Scientist: The target is a Streptomyces diadenosine tetraphosphate hydrolase: MTADWRMDRIGAALKGETPTVMRRMPSGFAVIGDVQFLPGNSVLLVNQPQVQRLSFLSDMDQLGEAVETACRRLDPAFRRVNLEILGNTDPFLHAHVWPRFEWESADVVGAPVWLYPRERWNDQRFRLGPQHDVLRDAIGGELDRRRSGI

The starting minibinder is: MKLKNYNIYIDIEKEDDGTKKIIIYVEDIETGKVYQIKIKIDPNGKVKYKIEPVSEDEWFKIDPDFDEFGFEYASDTEIPEVVEEVLDFFINL

Computed backbone of the complex, before any changes:
């Protein structure tokens, strides 16, 4: 059922409904990630084939600030955010915002999240669900607060 | 190379006094070459940075030492345009 929107995430977002969109941003959409082994994982999805890099980087930074503020308020184990741009895994440009936490294993804490073991990515216990709604709403609220008066 | 062939990892640490420490790794997916960008921005906005190539085998295990931060321009080796563009964005925030 949910696989259709994952196969065409930008197209679904442009039609005004995906289950994961939190807010529109100038370069695309801020979405809550479908894998939450680091709770608060968010993605900036570009909605333009010819996005300007400065607009993309600016939106990535703003999403990162929103995730940081929300996570720091809600979770005392929160440390900081990491931003990741992966060049070859998807035809659409997107950025990942990963909260990082004190409880992470020493084997992974110093490395990019894309290097987390594959079994973590496939573990159904960490799929996005209703238990993440409070954090998702907090991130959306932070995006509202940070939106410029322009 | 038809598309952007880089993986970019950005770690942003903000200290209580307002100091921002940013470490960025840019990996060329085809060659495996990795560039490390270290940026320190003090509370007054003063920026120091260093760019250097790092070993592919060890880049994710490197714990950057900001106390020995060189406070100088990039190395004398040629730096990919994407690395300069990412640096320029963060130093002009």
């Amino acid at each position: 059922m949910t696989a259709d929107w994952r196969m065409d995430r930008i197209g679904a977002a442009l039609k005004g409904e995906t289950p994961t969109v939190m807010r529109r941003m100038p370069s695309g959409f801020a979405v809550i990630g479908d894998v939450q082994f680091l709770p608060g994982n968010s993605v900036l999805l570009v909605n333009q084939p010819q996005v300007q890099r400065l607009s993309f980087l600016s939106d990535m930074d703003q999403l990162g600030e929103a995730v940081e503020t929300a996570c720091r308020r809600l979770d005392p184990a929160f440390r900081r955010v990491n931003l990741e741009i992966l060049g070859n895994t998807d035809p659409f440009l997107h950025a990942h915002v990963w909260p990082r936490f004190e409880w992470e294993s020493a084997d992974v804490v110093g490395a990019p999240v894309w290097l987390y073991p594959r079994e973590r990515w496939n573990d159904q216990r960490f799929r996005l669900g209703p238990q993440h709604d409070v954090l998702r709403d907090a991130i959306g609220g932070e995006l509202d607060r940070r939106r410029s008066g322009i | 190379m038809k598309l952007k062939n880089y993986n970019i990892y950005i770690d942003i640490e903000k200290e209580d006094d307002g100091t921002k420490k940013i470490i960025i790794y840019v990996e060329d997916i085809e060659t495996g070459k990795v560039y490390q960008i270290k940026i320190k921005i003090d509370p007054n906005g003063k920026v120091k940075y260093k760019i250097e190539p790092v070993s592919e085998d060890e880049w994710f295990k490197i714990d950057p030492d900001f106390d020995e931060f060189g406070f100088e321009y990039a190395s004398d080796t040629e730096i990919p345009e994407v690395v300069e563009e990412v640096l320029d964005f963060f130093i002009n925030l």

Colleague: All structures and effects on binding here are computed, not measured.

Scientist: What happens with D to S at binder position 11 and I to L at 62?

Colleague: The pair is predicted to strengthen binding and becomes the parent sequence. On the binder's first strand, S11 keeps the hydrogen bond to target N82 but gives up the salt bridge to R80, which binder D63 picks up. Loop position 62, previously without steady contact, now lies against target P112 and forms a backbone hydrogen bond with G110. Either substitution could be responsible.

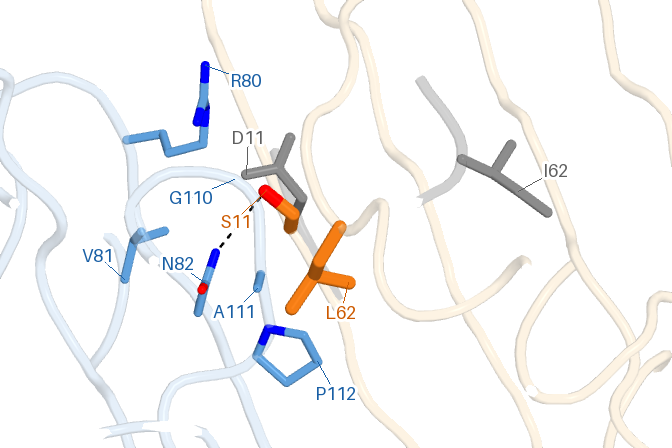
D to S at 11 and I to L at 62 near target R80, N82, G110 and P112, with old side chains gray, new ones orange and target residues blue. Each close-up shows one of several predicted models, with close polar atoms joined by dashes; some don't hold up in repeat predictions, and the text doesn't count them.

Scientist: And L to F at position 3, with D to T at 63?

Colleague: Predicted binding weakens sharply, with no reliable pose. In the parent, these loop residues supply a hydrophobic contact with target F56 and L93 and the salt bridge to R80, respectively. Both may be disrupted.

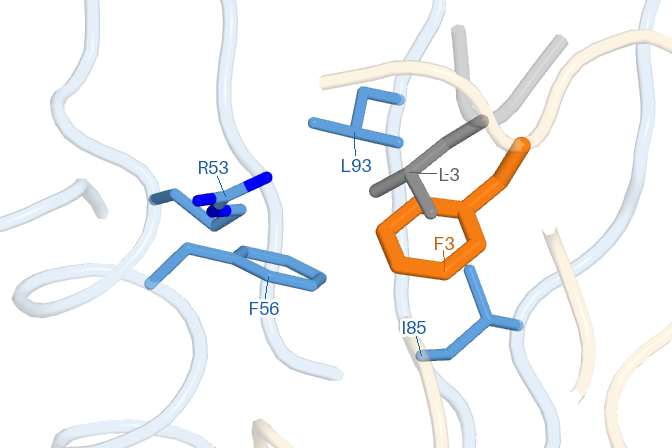
L to F at 3, near target F56 and L93.

Scientist: How about I to W at position 8, with S back to D at 11?

Colleague: That is predicted to weaken binding greatly. W8 keeps isoleucine's packing and backbone pairing with target I85, and D11 regains R80. However, binder I12 loses its backbone bond to V81, and K14 its salt bridge to E65. Perhaps the bulkier ring disturbs the strand pairing.

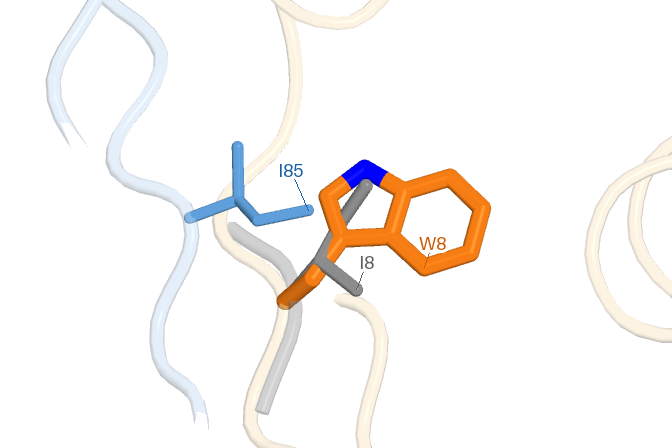
I to W at 8, beside target I85.

Scientist: M to Y at position 1 and Y to M at 9?

Colleague: This variant is predicted to weaken binding. The terminal methionine rested against target R53, which tyrosine hardly reaches. On the strand, M9 keeps target E84 but trades L86 and W114 for P112, so lost hydrophobic packing may contribute.

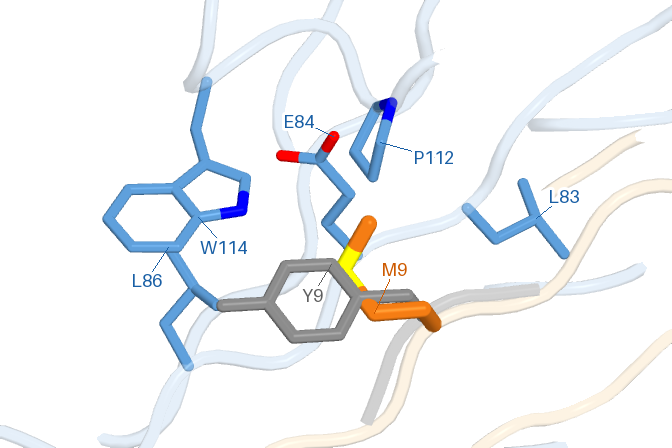
Y to M at 9, among target E84, L86, P112 and W114.

Scientist: What about D to F at position 63 and F to L at 90?

Colleague: Binding is predicted to weaken greatly, and the binder cannot be placed confidently. Its helix residue F90 only grazed target M60 and D61, while D63 paired with R80. Removing that charge is a plausible cause.

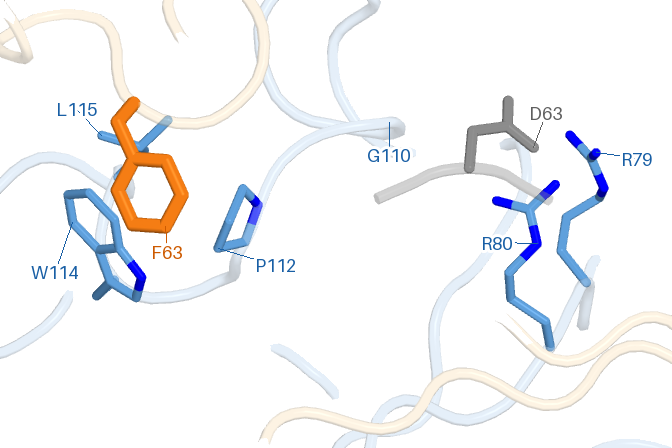
D to F at 63, overlaid on the parent's pose near target R79 and R80.

Scientist: And N to M at position 7, with D to E at 63?

Colleague: Predicted binding is essentially unchanged, so the parent stays. Strand residue 7 exchanges contact with target L86 and a hydrogen bond to the G87 backbone for packing against W114. The longer E63 keeps the negative charge and reaches both R79 and R80. Gains and losses may cancel.

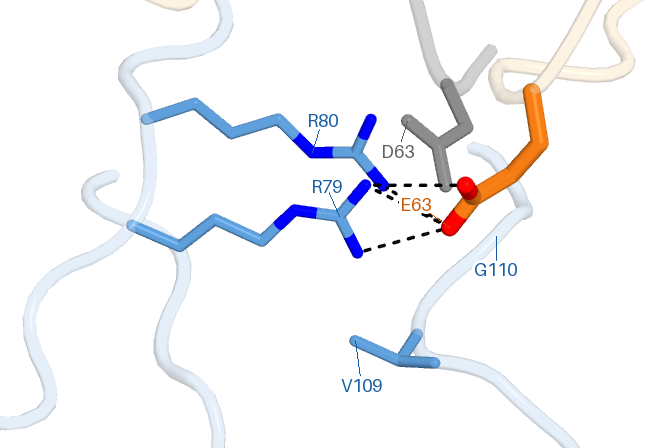
D to E at 63, near target R79, R80 and G110.

Scientist: F to Y at position 60 and D to P at 63?

Colleague: Together they are predicted to weaken binding. Loop residue 60 keeps target L115 but shifts from W114 to A111 and P112. Proline cannot form the R80 salt bridge, and binder L62 loses its backbone bond to G110, suggesting a less secure loop.

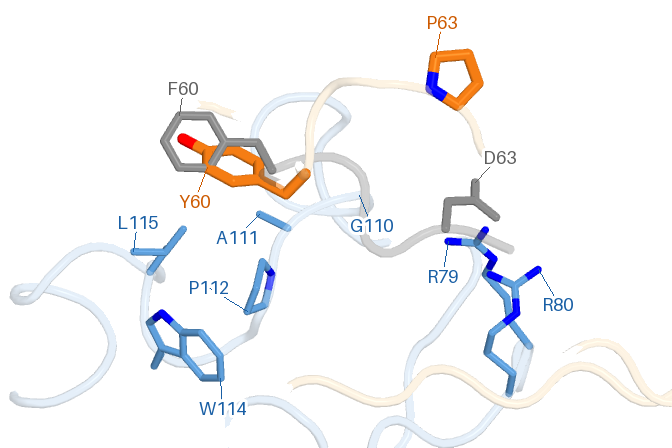
F to Y at 60 and D to P at 63, near target R80, P112 and W114.

Scientist: What follows from S to R at position 11 and E to D at 85?

Colleague: A large weakening of binding is predicted. The binder's helix keeps its salt bridge to target R53 through D85, but R11 loses serine's hydrogen bond to N82. A long, positive side chain probably sits poorly beside target R80.

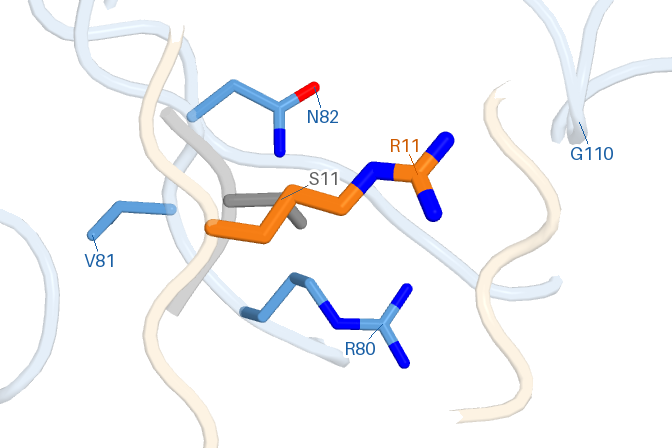
S to R at 11, near target R80 and N82.

Scientist: M to E at position 1 and K to Q at 14?

Colleague: These are predicted to weaken binding substantially. E1 only brushes target R53, despite their opposite charges. Strand residue K14 formed a salt bridge with E65 and lay against E68 on a target helix. Neutral glutamine hardly engages that acidic patch, which may explain part of the loss.

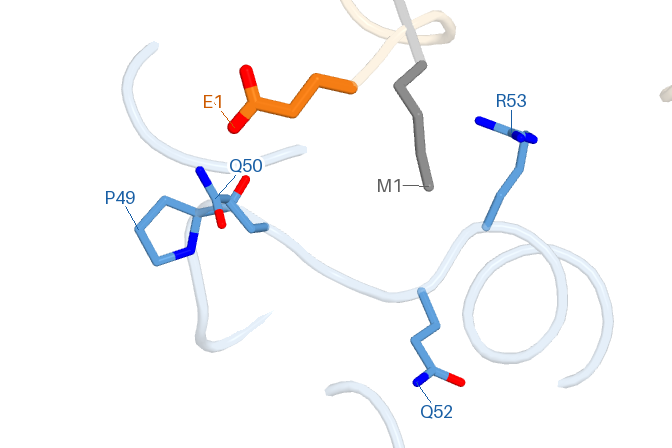
M to E at 1, near target Q50 and R53.

Scientist: How does I to Y at position 12 fare, with L to N at 93?

Colleague: Predicted binding weakens greatly. Y12 still touches target V81 but loses the backbone hydrogen bond, perhaps because the ring is too bulky for close strand pairing. At the binder's tail, asparagine largely gives up leucine's packing against target D61.

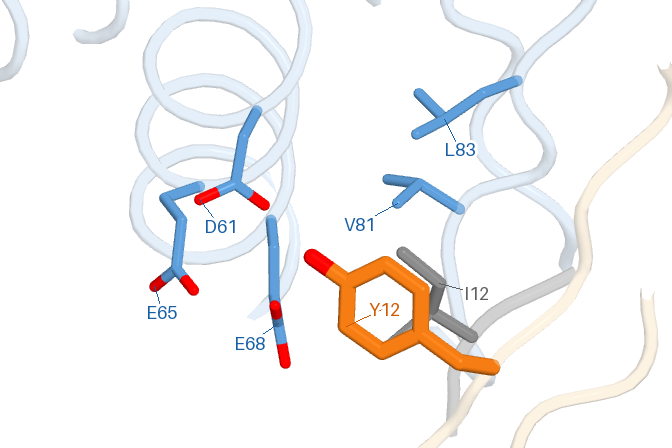
I to Y at 12, near target V81 and L83.

Scientist: K to L at position 20 and F to L at 60?

Colleague: The prediction is a severe weakening of binding, without a trustworthy pose. K20, on the binder's second strand, scarcely met target E65, whereas F60 rested on W114 and L115. The cause remains uncertain.

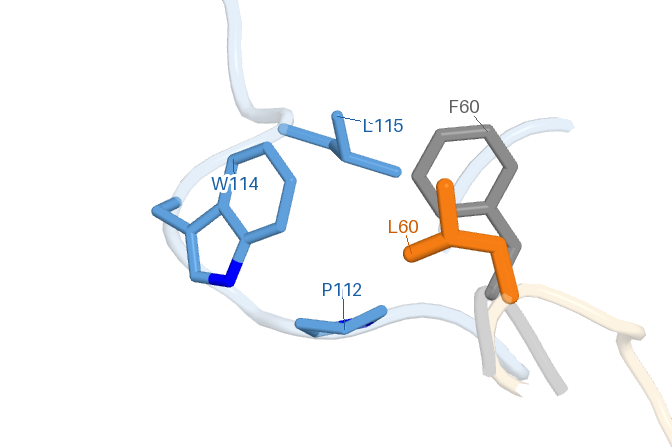
F to L at 60, overlaid on the parent's pose near target W114 and L115.

Scientist: And F to L at position 60 with K to V at 4?

Colleague: This pairing is predicted to weaken binding. The smaller L60 keeps target W114 but loses L115, and loop residue 4 loses its backbone hydrogen bond with N88. The milder outcome suggests that the accompanying substitution matters too.

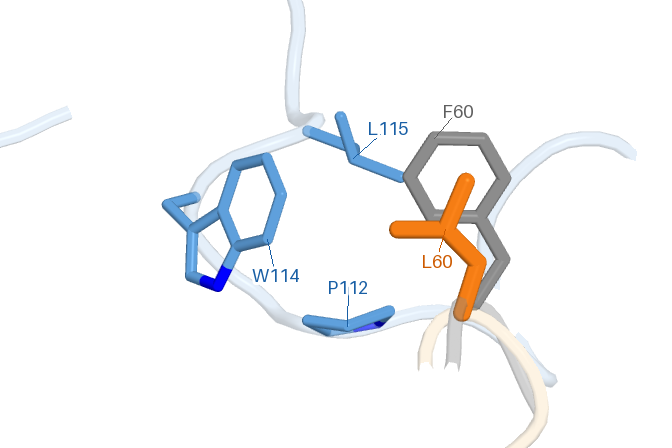
F to L at 60, near target P112, W114 and L115.

Scientist: I to M at position 10 and F to T at 89?

Colleague: They are predicted to weaken binding considerably. M10 preserves packing with target M60 and L83, and the backbone bond to L83. On the binder's helix, F89 covered target L57, S58 and D61, but threonine reaches only L57. That lost coverage is the likelier cause.

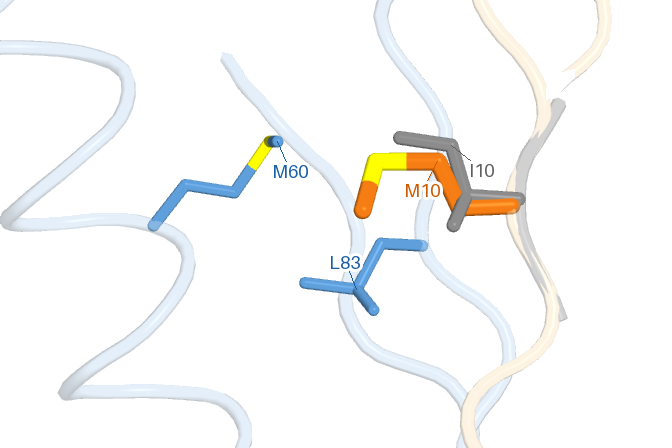
I to M at 10, beside target M60 and L83.

Scientist: What about D to S at position 63 and P to A at 64?

Colleague: Binding is predicted to weaken sharply. The pose shifts, and the binder's loop loses both the salt bridge and proline's packing with target R80. A64 replaces L62 as the backbone partner of target G110. Losing charge and rigidity together may let the loop slip.

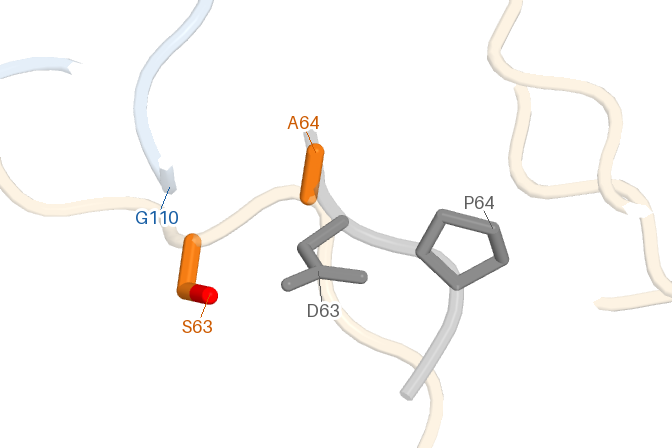
D to S at 63 and P to A at 64 near target G110, with the parent overlaid on the new pose.

Scientist: Y to L at position 9 and N to D at 44?

Colleague: This variant is predicted to strengthen binding and becomes the parent sequence. L9 leaves target E84 and L86, keeps W114 and adds P112, a nonpolar pair suited to leucine. Binder L62 moves from P112 to G110 and A111 and gains a backbone hydrogen bond to R80. Loop position 44 has no steady contact either way, making L9 the likelier contributor, though it is not isolated.

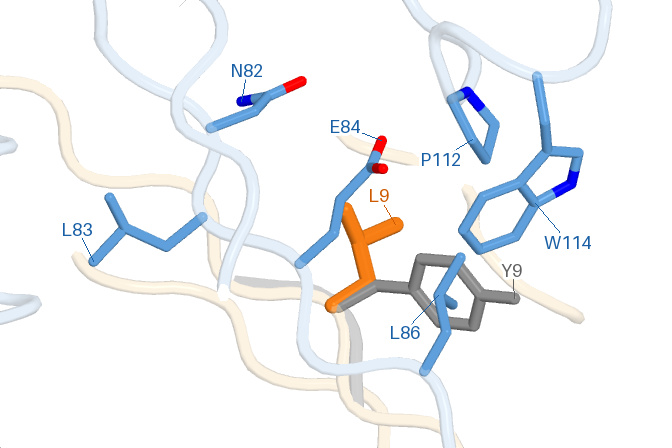
Y to L at 9, near target P112 and W114.

Scientist: F to E at position 60 and F to V at 89?

Colleague: Predicted binding weakens greatly. F60 now rests on target P112 and W114 in the parent, a hydrophobic surface that charged glutamate hardly touches. V89, like threonine, retains only target L57. Both sites seem to favor a broad ring.

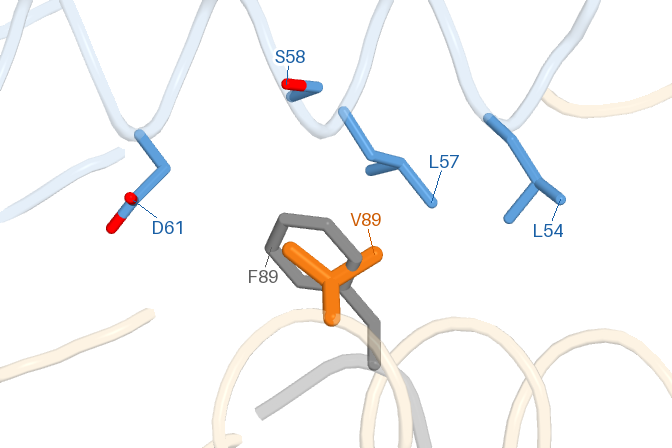
F to V at 89, near target L57, S58 and D61.

Scientist: Which design is best overall?

Colleague: The one carrying L9, S11, L62 and D44. It is predicted to bind more strongly than the start, with a confidently modelled interface: MKLKNYNILISIEKEDDGTKKIIIYVEDIETGKVYQIKIKIDPDGKVKYKIEPVSEDEWFKLDPDFDEFGFEYASDTEIPEVVEEVLDFFINL

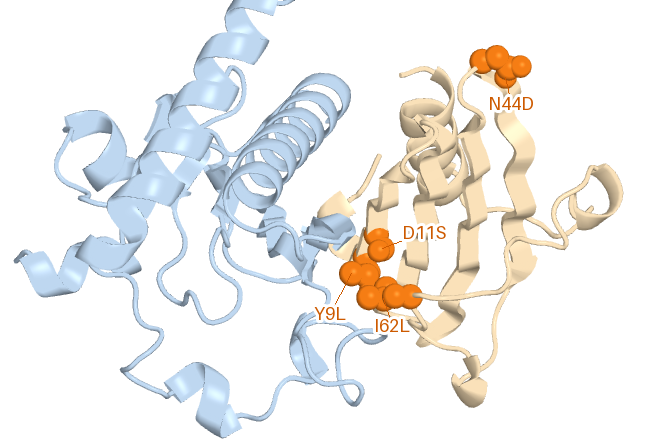
The final complex, with the target pale blue, the binder pale orange and side chains differing from the start as orange spheres.

Scientist: So what does this target want from a binder?

Colleague: The predictions favor a strand whose backbone pairs with target V81, L83, I85 and G87, with isoleucines at binder positions 8, 10 and 12 and a small, polar S11 facing N82. Binder L9 and F60 cover target P112 and W114, L62 holds the G110 loop, and F89 spans L57, S58 and D61. Charges should be complementary: D or E at binder 63 for target R79 and R80, K14 for E65 and E68, and E85 for R53.

The predictions disfavor bulky rings at 8 or 12, arginine at 11, neutral residues at 14 or 63, and replacing phenylalanine at 60 or shrinking it at 89. Since substitutions came in pairs, each individual preference remains an inference.